The target is the UPF0235 protein APZ41_010240 from Acetobacteraceae.

Target sequence: MSGGRTLFPLAWRVVPEGLELRVRAQPKARRPGITGVVEGADGPRLRVAVSPAPEDGRATRAVVEALAEALRVPPSAITLLAGAASREKTFRIQGEAEGLAAVLEQWA

Starting nanobody, numbered sequentially along the chain: QLQLVESGGGLVQAGGSLRLSCTASGSANAMGWFRQGPGKEREFVAVIFWNSGNTYYVDSVKGRFTISRDNAKNTLYLQMNSLKSEDTAVYYCAARLLTDIGKNYWGKGTRVTVSS

Predicted starting complex, target first:
Amino acid sequence: MSGGRTLFPLAWRVVPEGLELRVRAQPKARRPGITGVVEGADGPRLRVAVSPAPEDGRATRAVVEALAEALRVPPSAITLLAGAASREKTFRIQGEAEGLAAVLEQWA
Amino acid sequence: QLQLVESGGGLVQAGGSLRLSCTASGSANAMGWFRQGPGKEREFVAVIFWNSGNTYYVDSVKGRFTISRDNAKNTLYLQMNSLKSEDTAVYYCAARLLTDIGKNYWGKGTRVTVSS
Repeated sequence: MSGGRTLFPLAWRVVPEGLELRVRAQPKARRPGITGVVEGADGPRLRVAVSPAPEDGRATRAVVEALAEALRVPPSAITLLAGAASREKTFRIQGEAEGLAAVLEQWA
Repeated sequence: QLQLVESGGGLVQAGGSLRLSCTASGSANAMGWFRQGPGKEREFVAVIFWNSGNTYYVDSVKGRFTISRDNAKNTLYLQMNSLKSEDTAVYYCAARLLTDIGKNYWGKGTRVTVSS
């Protein structure tokens, strides 16, 4: 949480090897993809629509694929940090932080 | 260098209102307000993201404070209603550019004192 008190609340923050991104999965959607930002109990989360039902393993893989496509990174660059059994998930995204952030800022 | 100049601070009785302004010397991707109360760390108050127009507030000010902007004047506003003594702080305008993520540009602050 260092630096969080002097930064605007975002669904993501810079970390040493890229970004840490907080997500709200929206299962059973007709079209997968990033649909915006929603307010969570602990701050903003990027809403990611996915087709699979809310079984965490399938939903998690679908979120990873949607993020990988939007950010133009390989799925292997995206690591789940928390929320395996939850719609509220946290990922680490390996890559150049400024480029990743530029993509995400369109939904901020 | 992006420069931010705040104004509108002052002394007000509890229950009263103030409107803070912040004029920016150029464009930013997000602008907002932080505050630092006596003996406290600086805390987030409110933000507006320029592209989306989305706004976010710390819970303690929701329903009482409204952030807004005037793009033509490069000016950010914070309307503060129903002020409480706990709102006493130096209020700082802050801005972020996508070309320099991970840091904010800061104004020098404007003092708000809420007396009971």

All structures and effects on binding described here are computational predictions, not measurements.

## Design 1

The binder receives two replacements, T to S at position 99 and N to Q at position 104. T99 grazes target E98, and N104 hydrogen-bonds to the backbone of target T6. The pair appears inconsequential for predicted binding, so the starting nanobody remains the parent, the best design so far. The longer Q104 keeps that bond, adds one to the backbone of target F8 and lies against L7 and F8, with no evident benefit.

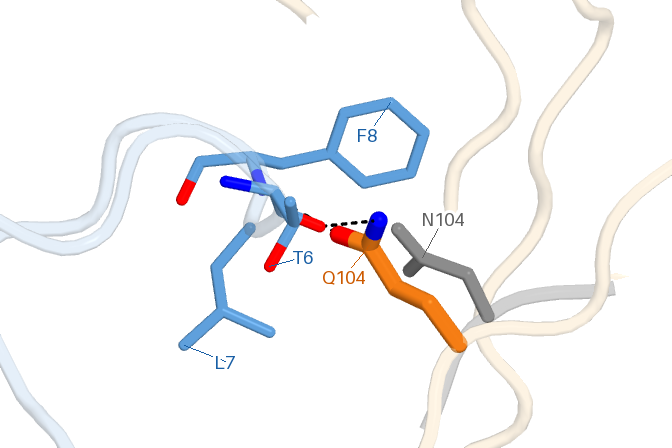
N to Q at position 104 beside target T6, L7 and F8, with the old side chain gray, the new one orange and target residues blue. In every panel, a dashed line is a polar contact in that particular model; the discussion ignores those that don't recur across predictions.

## Design 2

N to F at position 29 and A to L at position 30 accompany N to Q at position 104. N29 has no stable contact, A30 touches target F8, and N104 bonds to the target's T6 backbone. This form is predicted to grip more tightly and becomes the parent. The pose shifts: F29 meets target W12 and A101, while L30 and Q104 touch F8. Added hydrophobic packing probably helps, although the three contributions cannot be separated here.

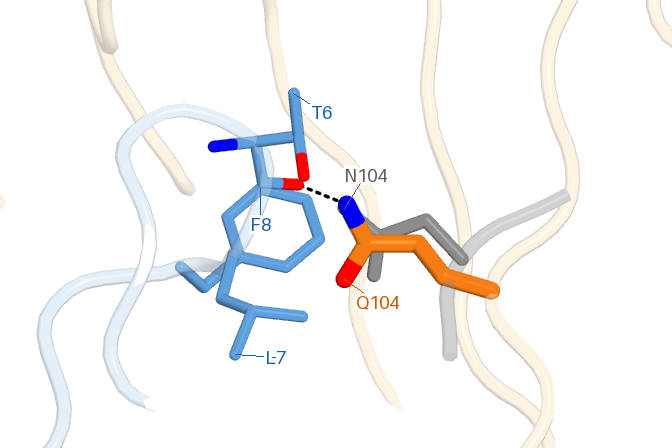
N to Q at position 104 near target T6, L7 and F8, with the old binder superposed on the new pose.

## Design 3

The replacement is R to W at position 96, where the arginine rests against target F8. Edited this way, the binder is expected to bind far less strongly. No reliable pose emerges, possibly because the rigid indole cannot fit where the flexible arginine does.

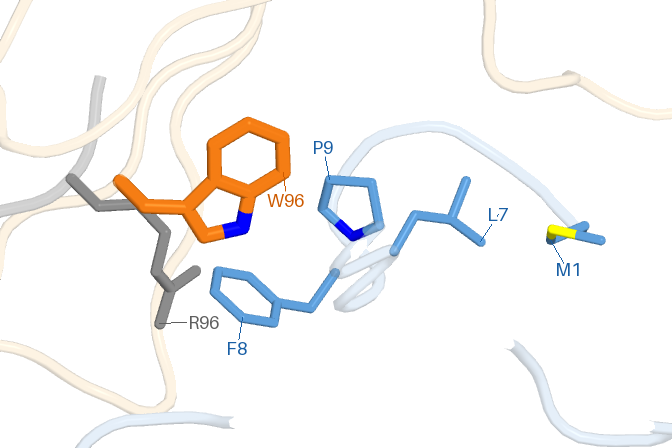
R to W at position 96, with target M1, L7, F8 and P9.

## Design 4

This design combines S to N at position 52, I to N at position 101 and Q to N at position 104. S52 hydrogen-bonds to target E105, I101 covers target V14, V15 and P16, and Q104 engages target T6 and F8. Against the parent, the set is predicted to leave a much poorer binder. N52 bonds to the E105 backbone and N104 keeps both partners, but N101 only brushes V14. Placing a polar amide on a hydrophobic patch is a plausible cost.

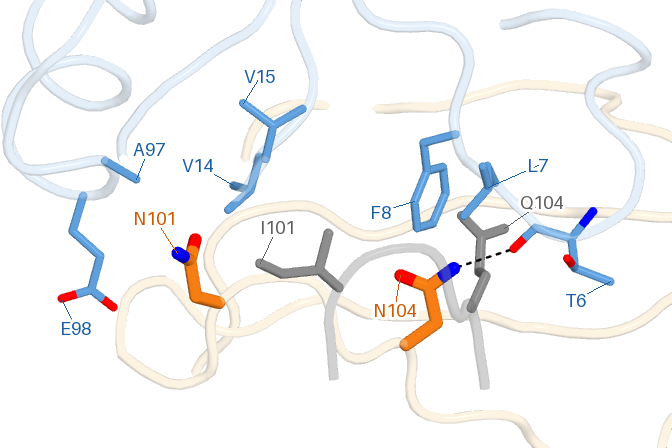
Q to N at position 104 and I to N at position 101, near target T6, F8, V14 and V15.

## Design 5

The replacements are F to Y at position 49, A to Y at position 95 and L to F at position 98. F49 touches target L10, W12 and E105, A95 grazes target F8, and L98 meets target V14 and E98. Grafting these onto the parent greatly loosens its modelled grip. Y49 now bonds to the target's P9 backbone and touches V37 and A108, Y95 still only grazes F8, and F98 has no stable partner. Lost packing at positions 49 and 98 may be responsible.

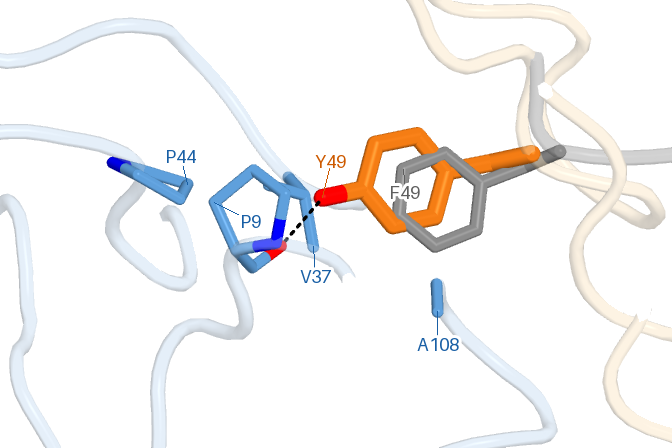
F to Y at position 49 near target P9, V37, P44 and A108, with the old binder superposed on the new pose.

## Design 6

L to A at position 30 and R to Q at position 96, both against target F8, join I to L at position 101, which covers target V14 to P16. The combination appears detrimental to predicted binding. A30 and Q96 still touch F8, and L101 meets target V14 and E98. The smaller side chains may enclose F8 less fully, but no single replacement can be blamed.

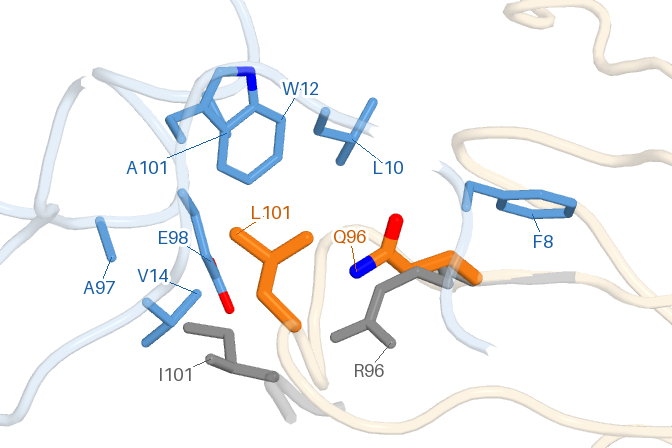
I to L at position 101 and R to Q at position 96 near target F8, V14 and E98, with the old binder superposed on the new pose.

## Design 7

L to V at position 30 is paired with I to F at position 101. The old residues touch target F8 and target V14 to P16, respectively. This form is predicted to grip far less tightly. Both new residues keep the same partners, so the contacts do not explain the size of the loss.

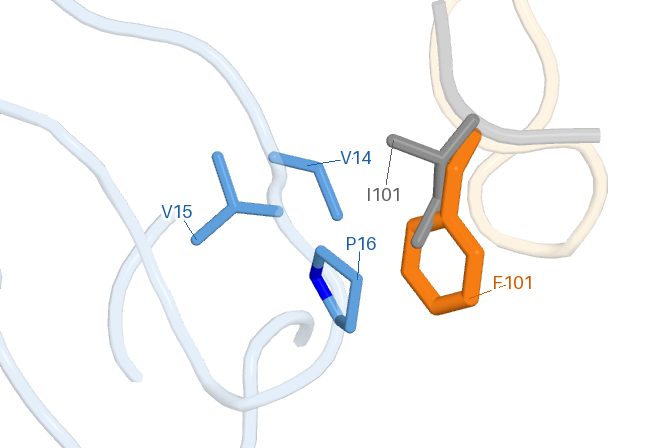
I to F at position 101, with target V14, V15 and P16.

## Design 8

The design carries G to F at position 32, Y to L at position 56 and Q to F at position 104. G32 skims target F8, Y56 lies against target P9 and A108, and Q104 touches F8 while bonding to the target's T6 backbone. With these replacements, the binder is expected to bind much less strongly. Its placement is too uncertain to assign contacts, though two added rings could crowd F8.

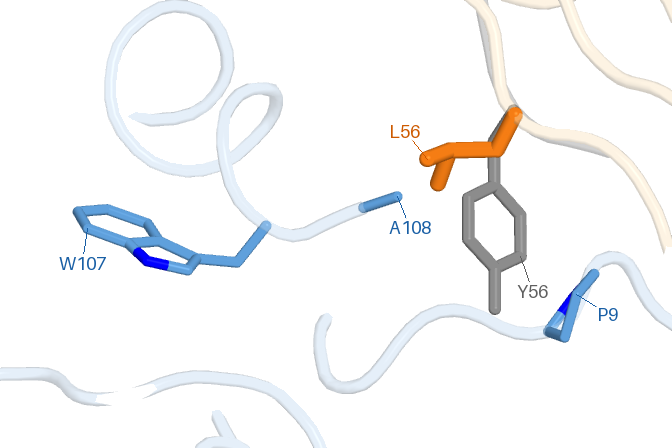
Y to L at position 56 near target P9, W107 and A108, with the variant superposed on the parent's pose.

## Design 9

The replacements are F to M at position 49, Y to W at position 56 and Q to R at position 104. F49 touches target L10, W12 and E105, Y56 target P9 and A108, and Q104 target T6 and F8. Relative to the parent, the prediction is a poorer binder. It adopts a different pose, with M49 and W56 around target A102 and R104 salt-bridged to target E105. These contacts apparently do not make up for the abandoned arrangement.

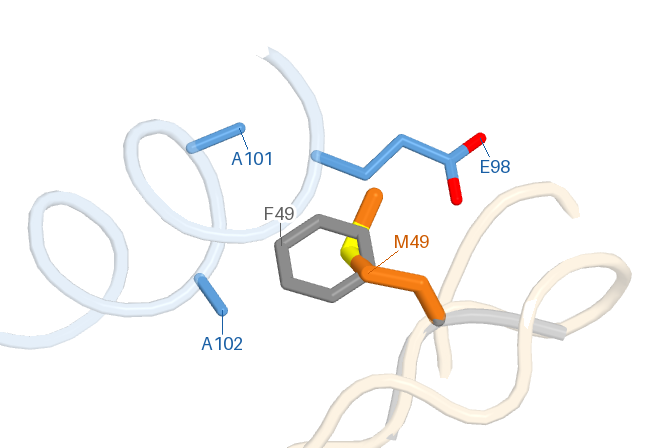
F to M at position 49 near target E98, A101 and A102, with the old binder superposed on the new pose.

## Design 10

F to M at position 29 replaces the ring lying against target W12 and A101. Introducing it into the parent loosens the predicted grip. M29 only skims target E105, which suggests that a flat aromatic ring fills this site better than a flexible chain.

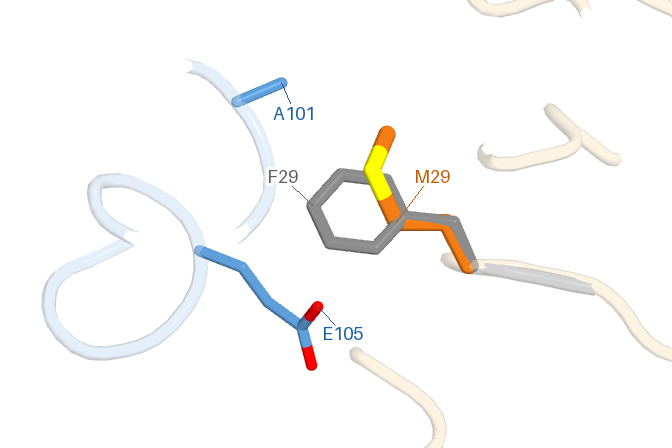
F to M at position 29 near target A101 and E105, with the old binder superposed on the new pose.

## Design 11

I to L at position 101, where isoleucine covers target V14, V15 and P16, is now made alone. It appears beneficial to predicted binding and is carried forward. L101 keeps V14 and reaches A97, E98 and A101 on the target helix, while binder L30 gains target L10. Leucine branches farther from the backbone, which may let it sit between strand and helix. The loss in design 6 therefore probably involves its other replacements.

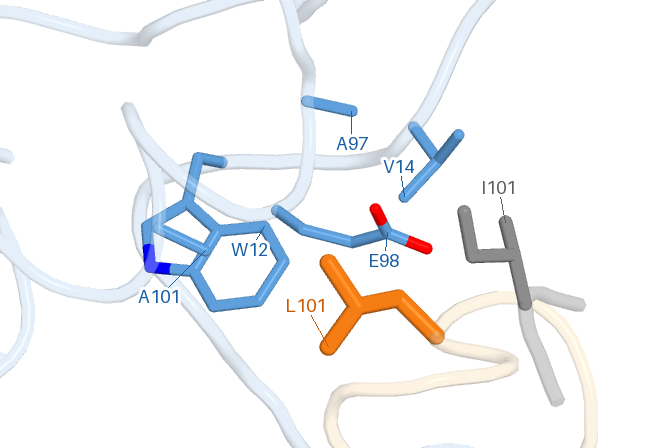
I to L at position 101 near target W12, V14, A97, E98 and A101, with the old binder superposed on the new pose.

## Design 12

This design combines F to V at position 49, Y to N at position 56 and L to I at position 98. F49 touches target L10, E105 and A108; Y56 touches target P9 and P44 and bonds to E39; L98 meets target E98. The resulting form grips far less tightly in the prediction. V49 loses L10, N56 keeps only the E39 bond, and I98 moves to target A102. Binder S52 also lets go of E105. Removing two aromatic rings probably thins the packing.

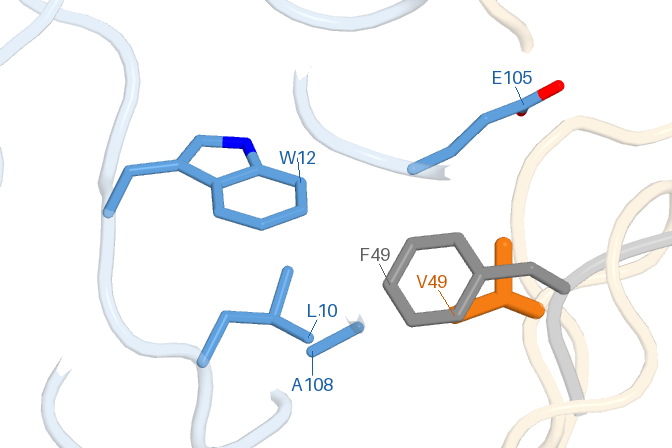
F to V at position 49, with target L10, W12, E105 and A108.

## Design 13

T to S at position 99 is tested alone, at a residue that only grazes target E98. So edited, the binder is expected to bind about as strongly, and the parent is retained. S99 is equally peripheral, so the missing methyl group probably contributes little.

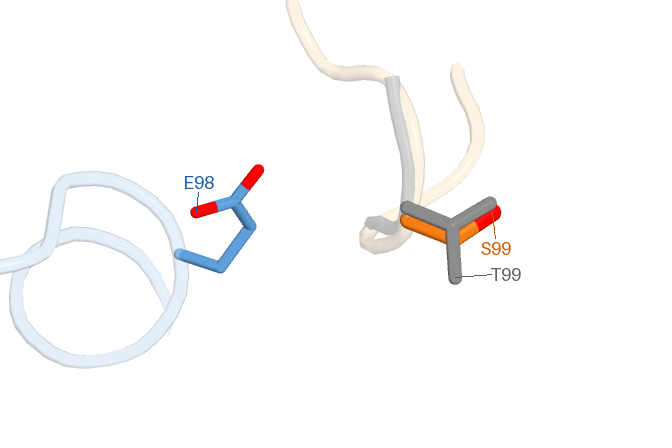
T to S at position 99, with target E98.

## Design 14

L to A at position 30 accompanies L to R at position 97. L30 lies against target F8 and L10, whereas L97 has no lasting target contact. Against the parent, the pair is predicted to give a much poorer binder. A30 loses L10, R97 finds no stable partner, and binder F29 leaves target A101. As in designs 6 and 7, shrinking position 30 may cost packing, though R97 could also disturb its own loop.

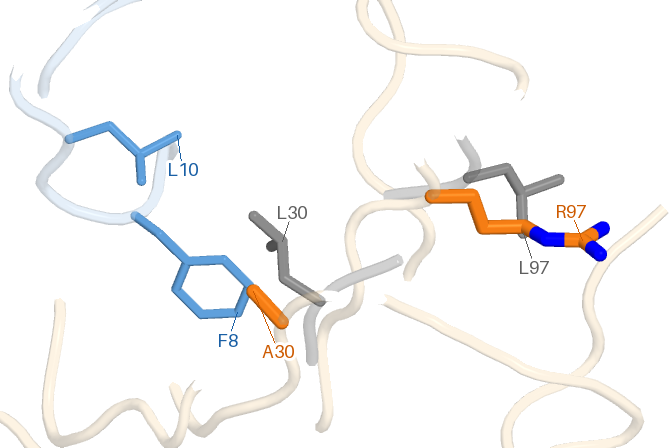
L to A at position 30 and L to R at position 97, with target F8 and L10.

## Design 15

The replacements are V to Y at position 47, which touches target F8, and G to T at position 102, which has no stable contact. Grafting them onto the parent improves its predicted grip, and both are kept. Y47 spans target F8, P9 and L10, and T102 reaches target V14. Both plausibly fill unused space over nonpolar surface, but neither is tested alone.

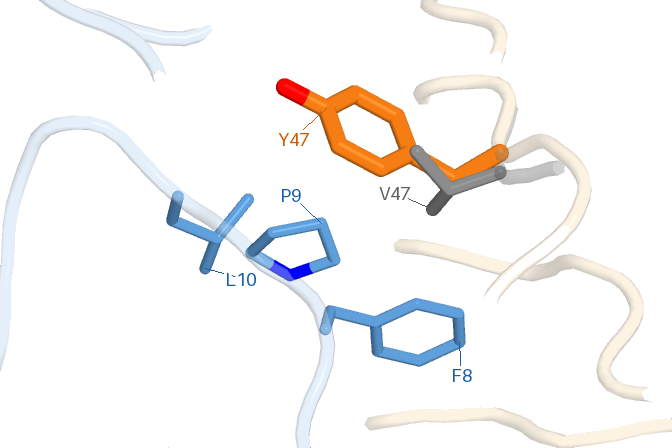
V to Y at position 47, with target F8, P9 and L10.

## Design 16

F to R at position 49 replaces a ring resting on target E105 and A108. The change appears detrimental to predicted binding. R49 keeps A108 and forms a salt bridge with E105, but binder S52 loses backbone-mediated bonds to E105, and binder F29 leaves target A101. The charge pair probably fails to repay the lost ring and the disturbance to its neighbors.

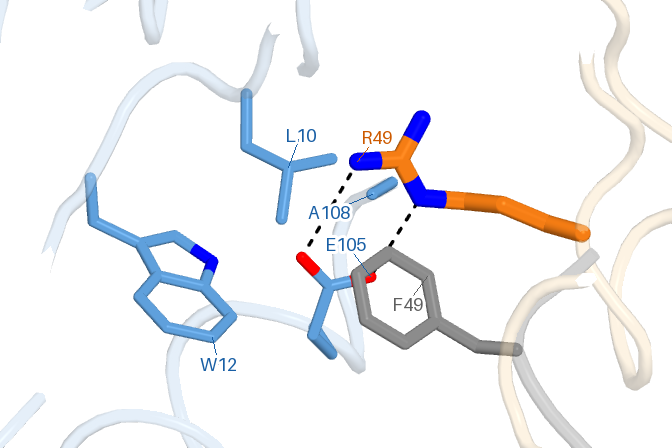
F to R at position 49, with target L10, W12, E105 and A108.

## Overall design and target preferences

Design 15 is the best overall, with a confidently modelled interface and far better predicted binding than the start. Its new residues are F29, L30, Y47, L101, T102 and Q104.

Final sequence: QLQLVESGGGLVQAGGSLRLSCTASGSAFLMGWFRQGPGKEREFVAYIFWNSGNTYYVDSVKGRFTISRDNAKNTLYLQMNSLKSEDTAVYYCAARLLTDLTKQYWGKGTRVTVSS

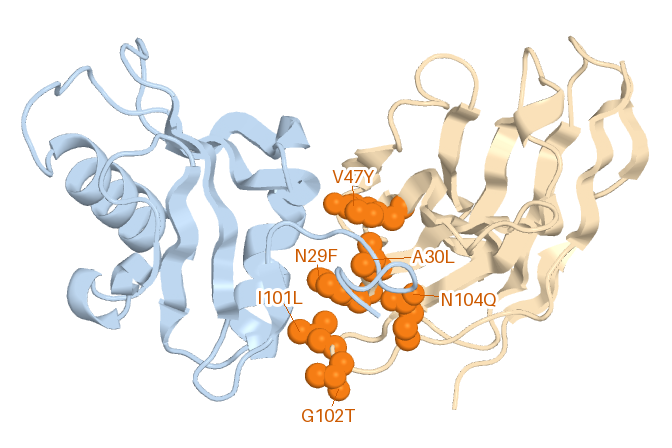
The final complex, with the target pale blue, the binder pale orange and side chains that differ from the start as orange spheres.

The predictions favor a largely hydrophobic enclosure of target F8 and its loop, built from binder L30, F34, F44, Y47, A94 and R96, with Q104 bonding to the loop's backbone. They also favor an aromatic ring at binder position 29 against target W12, and leucine over isoleucine at 101, between target V14 and the helix, with T102 alongside. Binder F49 and S52 hold target E105, and binder Y56 covers target P9, V37 and P44 while bonding to E39. Binder position 99 accepts threonine or serine.

The predictions disfavor tryptophan at binder position 96, methionine at 29 and arginine at 49. On weaker evidence, from combined replacements only, they also argue against smaller residues at 30, asparagine or phenylalanine at 101, and loss of the tyrosine at 56.